The target was an ATP-binding cassette domain-containing protein from Microbacteriaceae, possibly a single domain of it. Its site combined helix, strand and loop residues, with hydrophobic side chains interspersed among arginines.

Target sequence: MSLAPPIATLSAGRIDRAGRSILHDVGLTIPASSLTVVTGANGSGKSTLLLALAGLHPLSNGTLTIADGARRALVLQRSAVTDALPLTVANVVAMGRWFPSRQRDRRRDCLIIAESVSAVGLRGLEKASLSTLSGGQRQRALLAQGLAQRAEILLLDEPAASLDQDGNALLARCIERERARGVAVVLVTHDPVDGLNATQRLHVSAGHVARVA

Starting design, a 64-residue minibinder: MSIKEEFEKIFSELFDTGTELSKIARKKFKEYDKEDQKRIIELLKEIKKKNIKDPNEALIIQIF

All structures and outcomes were computed rather than measured, each effect coming from a comparison of predicted interfaces.

## Step 1: Ile40, Ala58, Leu59

The binder received valine in place of Ile40, glycine in place of Ala58 and asparagine in place of Leu59. Ile40 had rested on target Trp98, Ala58 had grazed target Leu76, and Leu59 had covered target Ala80 and Val81. The predicted verdict was greatly reduced binding, with no reliable pose. Glycine may have loosened the fourth helix, or asparagine spoiled a nonpolar contact, but no replacement was isolated.

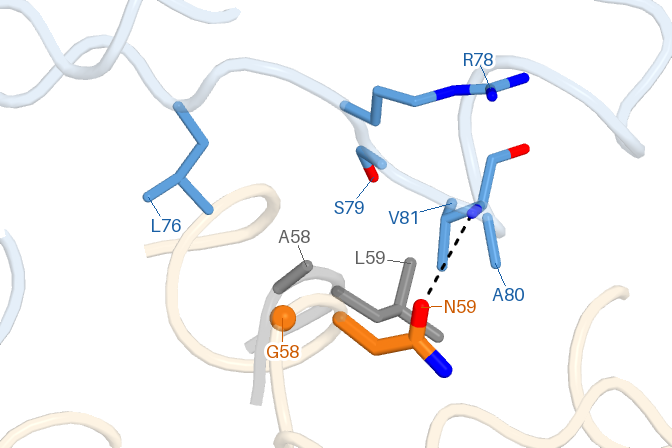
Asparagine replacing Leu59 and glycine replacing Ala58 near target Leu76, Ala80 and Val81, with old side chains gray, new ones orange and target residues blue. The close-ups each come from a single predicted structure, whose polar contacts are dashed; the text follows the consensus of the predictions, so the two can differ.

## Step 2: Leu43

Glycine went in place of binder Leu43, which had lain against target Met95 and Trp98. With glycine there, the modelled target was engaged far worse than by the running best. The binder could not be placed with confidence, probably because glycine both removed a hydrophobic anchor and weakened the third helix.

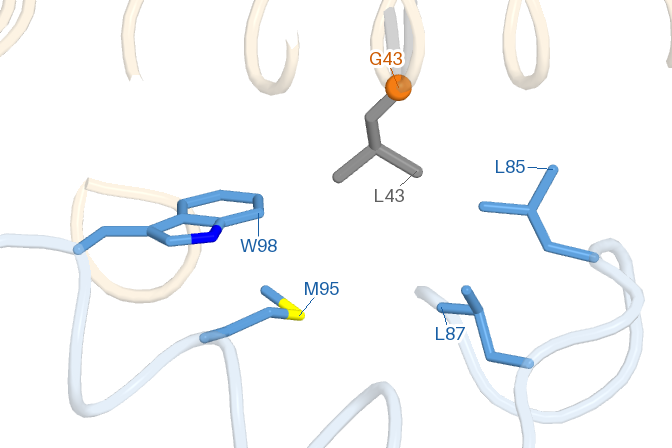
Glycine replacing Leu43, overlaid on the earlier pose, near target Met95 and Trp98.

## Step 3: Leu59, Ile63

Methionine went in place of binder Leu59, the partner of target Ala80 and Val81, and proline in place of Ile63, which had brushed target Met95 and Trp98. The computed outcome was a severely destabilized complex, without a dependable pose. Proline, lacking the amide hydrogen that helices use, was a likely cause, though methionine may have contributed.

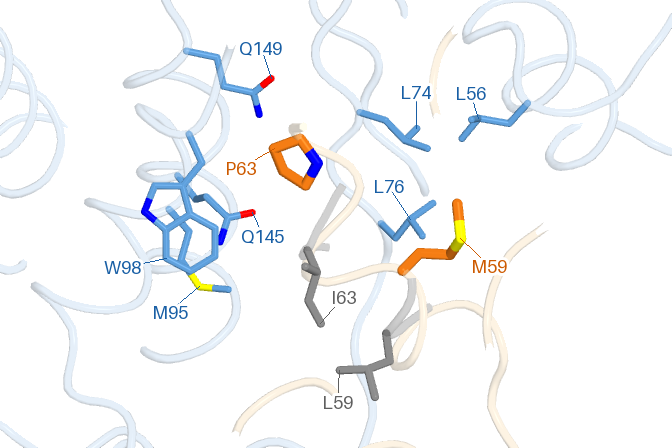
Methionine replacing Leu59 and proline replacing Ile63, with target Leu76, Met95 and Trp98.

## Step 4: Ile40, Glu46, Glu57

The binder took alanine in place of Ile40, isoleucine in place of Glu46 and glutamine in place of Glu57. The old residues had, respectively, contacted target Trp98, skimmed target Leu85 and formed a salt bridge with target Arg17. As modelled, the variant plausibly bound about the same, and it was not kept.

Ala40 still reached Trp98 and Ile46 met target Pro86, while the salt bridge disappeared. Added packing, including contacts elsewhere with target Leu87, Met95 and Leu142, may have offset that loss.

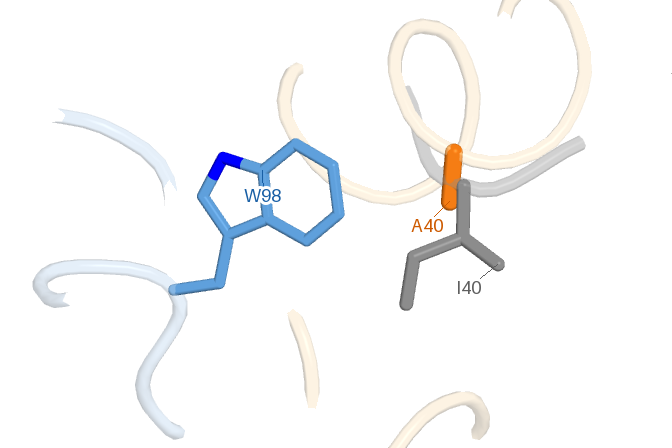
Alanine replacing Ile40 beside target Trp98.

## Step 5: Asp33, Ile63

Alanine went in place of binder Asp33, which had paired with target Arg104, and tyrosine in place of Ile63, which had lightly touched target Met95 and Trp98. This variant was predicted to bind less tightly than the running best.

Tyr63 settled against target Val81, Leu87 and Met95, but Ala33 could form no salt bridge, and binder Leu59 lost target Ala80. The losses perhaps outweighed the ring's new contacts.

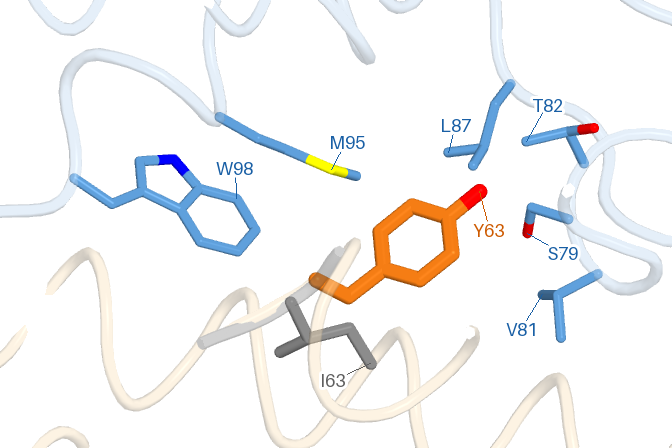
Tyrosine replacing Ile63 near target Val81, Leu87 and Met95.

## Step 6: Glu31, Pro55

The binder received aspartate in place of Glu31 and alanine in place of Pro55, neither of which had consistently touched the target. The predicted verdict was improved binding, and both replacements were carried forward.

Asp31 met target Pro100, while Ala55 made no lasting contact. Binder Leu43 gained target Leu87 and binder Ile63 gained target Met95, although binder Leu59 left target Ala80. A subtle reseating may have helped, but neither replacement could be credited alone.

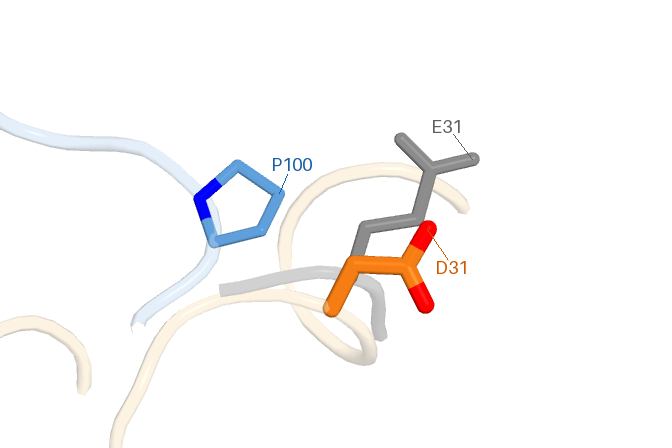
Aspartate replacing Glu31 beside target Pro100.

## Step 7: Tyr32

Phenylalanine went in place of binder Tyr32, a loop residue lying against target Trp98, Phe99 and Pro100. With phenylalanine there, the modelled target was engaged better than by the running best, and the replacement was kept.

The ring retained all three partners, suggesting that this nonpolar loop preferred it without a hydroxyl, which is costly to strip of water. Elsewhere, binder Glu35 gained a salt bridge to target Arg104, and the previous step's contacts with target Leu87 and Met95 lapsed.

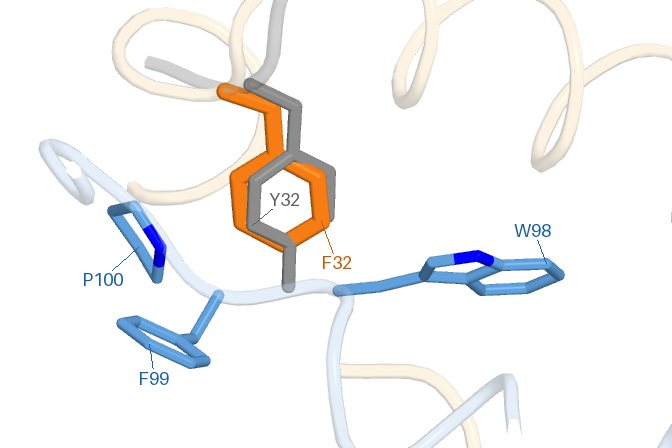
Phenylalanine replacing Tyr32 near target Trp98, Phe99 and Pro100.

## Step 8: Glu20

Arginine went in place of binder Glu20, which had leaned on target Pro58 from the second helix. The computed outcome was a destabilized complex.

Arg20 kept that contact and binder Asp33 paired with target Arg106, but binder Glu35 lost its salt bridge, and binder Leu43 and Gln62 lost target Met95. Added positive charge may have suited this arginine-rich site poorly.

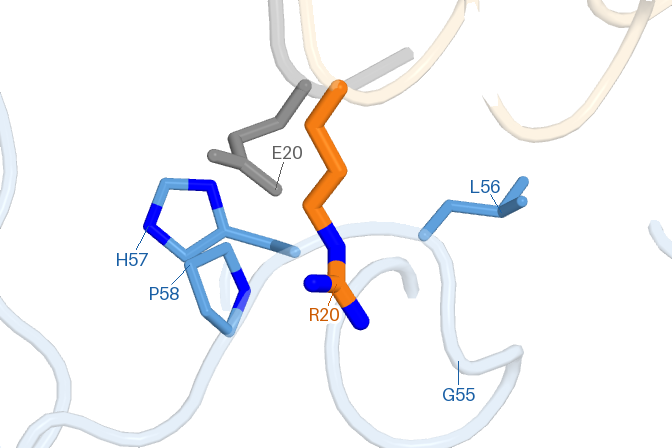
Arginine replacing Glu20 near target Leu56 and Pro58.

## Step 9: Glu46, Ile47, Lys50

The binder's third helix took leucine in place of Glu46, valine in place of Ile47 and tyrosine in place of Lys50. Glu46 had lacked a steady partner, Ile47 had contacted target Leu85, and Lys50 had contacted target Pro86. As modelled, the variant plausibly bound better, and it became the running best.

Leu46 and Tyr50 both met Leu85, with Tyr50 also covering Pro86, while Val47 largely withdrew. Among other shifts, binder Gln62 gained a hydrogen bond to target Ser79. Fuller coverage of a hydrophobic loop probably helped, although the three replacements were not separated.

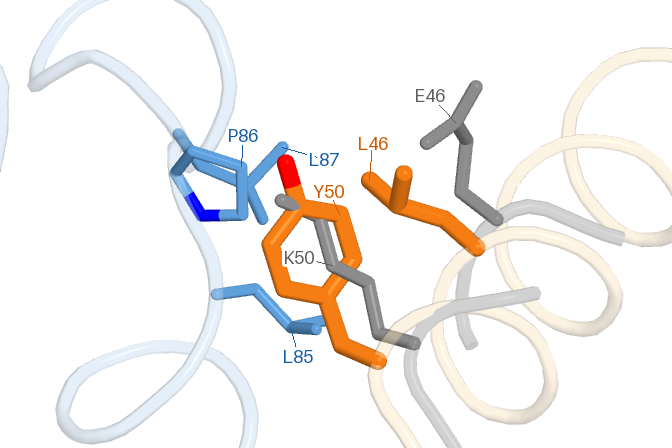
Tyrosine replacing Lys50 and leucine replacing Glu46 near target Leu85 and Pro86.

## Step 10: Leu46, Tyr50

Tyrosine went in place of binder Leu46 and phenylalanine in place of Tyr50. Both old residues had touched target Leu85, and Tyr50 also target Pro86. This variant was expected to bind less tightly than the running best.

Phe50 kept both contacts, whereas Tyr46 scarcely reached Leu85. A poorly fitting ring at position 46 was one explanation, and the missing hydroxyl at 50 another.

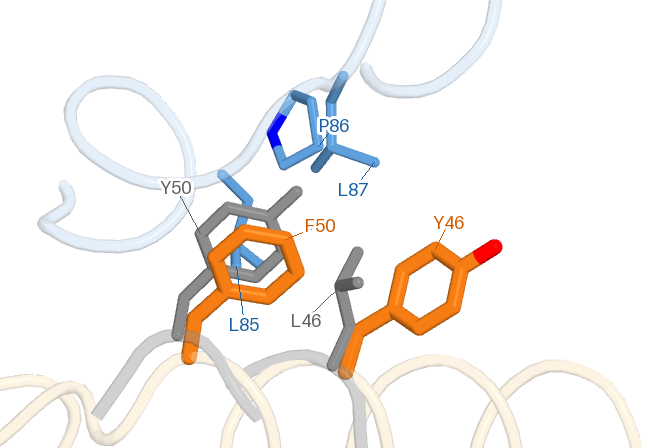
Phenylalanine replacing Tyr50 and tyrosine replacing Leu46 near target Leu85 and Pro86.

## Step 11: Tyr50

Arginine went in place of binder Tyr50, which had spanned target Leu85 and Pro86. The predicted verdict was reduced binding. Like the original lysine, arginine reached only Pro86, suggesting that a flexible, charged chain covered this patch less well than a ring.

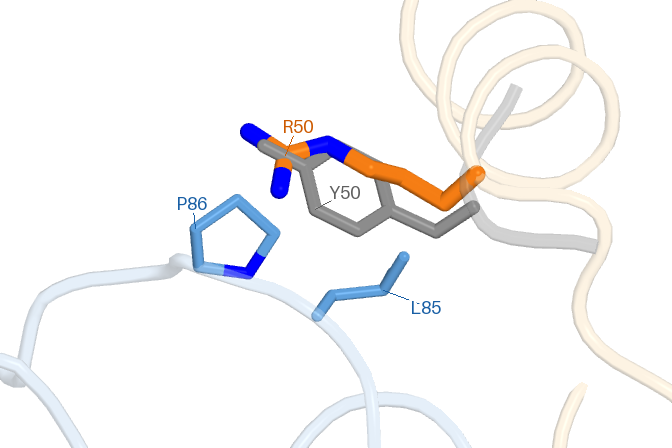
Arginine replacing Tyr50 beside target Leu85 and Pro86.

## Step 12: Ala58

Aspartate went in place of binder Ala58, which had grazed target Leu76, Arg78 and Ser79. With aspartate there, the modelled target was engaged about as well as by the running best, which stayed unchanged. Asp58 rested against Leu76 but formed no salt bridge with Arg78, perhaps explaining why its charge brought no gain.

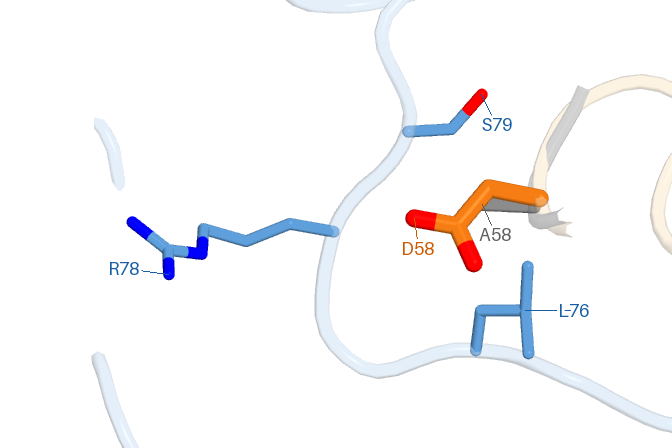
Aspartate replacing Ala58 near target Leu76, Arg78 and Ser79.

## Step 13: Asp36

Glutamine went in place of binder Asp36, which had touched target Trp98 and formed a salt bridge with target Arg104. The computed outcome was a less stable complex. Neutral Gln36 preserved the packing but not the ion pair, so the negative charge probably mattered.

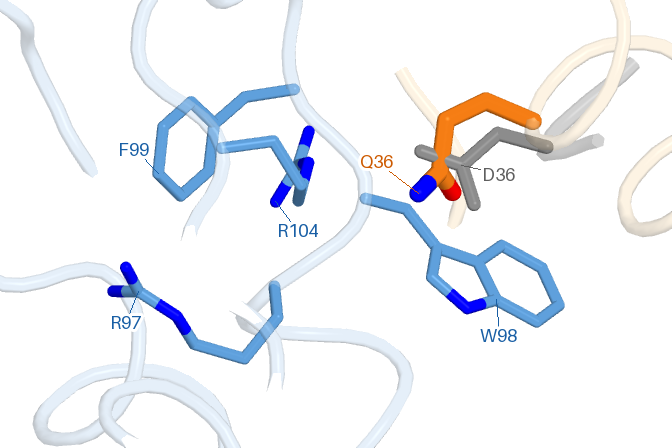
Glutamine replacing Asp36 near target Trp98 and Arg104.

## Step 14: Glu35

Methionine went in place of binder Glu35, by then paired with target Arg106. As modelled, the variant plausibly bound much the same, and it was not adopted. Met35 lay against target Arg104, apparently trading a salt bridge for packing of similar worth.

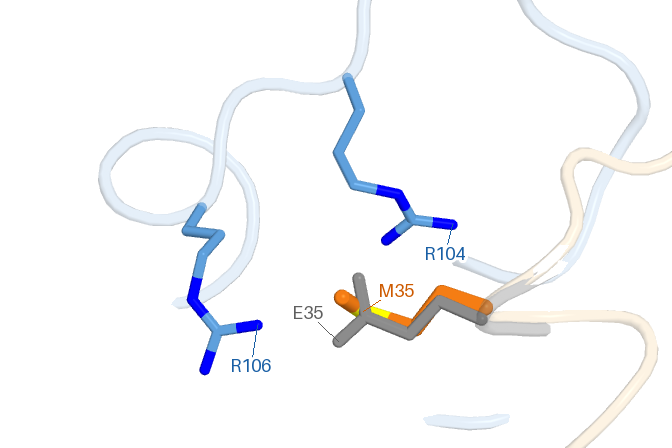
Methionine replacing Glu35 near target Arg104 and Arg106.

## Step 15: Leu21, Arg39, Leu43

The binder received lysine in place of Leu21 and glutamate in place of both Arg39 and Leu43. Leu21 had contacted target Leu56. The other two had touched target Trp98, with Arg39 also near the like-charged target Arg104 and Leu43 against target Met95. This variant was predicted to bind far less tightly than the running best.

No trustworthy pose emerged. Putting charges into two hydrophobic contacts probably overwhelmed any relief of repulsion at position 39, though the individual effects were unresolved.

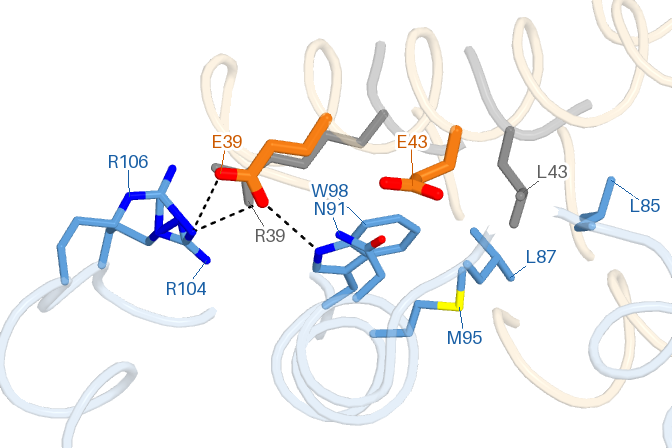
Glutamates replacing Leu43 and Arg39 near target Met95, Trp98 and Arg104.

## What the predictions favored

The overall best came from step 9 and was predicted to bind far better than the start. It carried Asp31, Phe32, Leu46, Val47, Tyr50 and Ala55.

Final sequence: MSIKEEFEKIFSELFDTGTELSKIARKKFKDFDKEDQKRIIELLKLVKKYNIKDANEALIIQIF

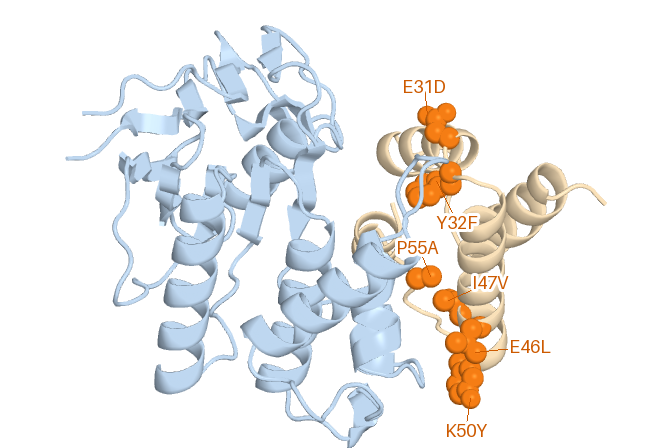
The final complex, with the target pale blue, the binder pale orange and side chains that differ from the start as orange spheres.

The predictions favored hydrophobic coverage: binder Leu43 against target Met95 and Trp98, phenylalanine at binder position 32 against target Trp98 to Pro100, and binder Leu46 with aromatic Tyr50 over target Leu85 and Pro86. Binder Leu21, Leu59 and Ile61 added nonpolar contacts and Gln62 supplied hydrogen bonds, although none of these was varied alone.

They also favored acidic binder residues facing target Arg104, most clearly at position 36 and possibly at 33, while positions 35 and 58 tolerated the single replacements tried. They disfavored glycine at 43 and arginine at 20 or 50, as well as combinations that put helix breakers into the fourth helix or charges into the hydrophobic contacts at 21 and 43.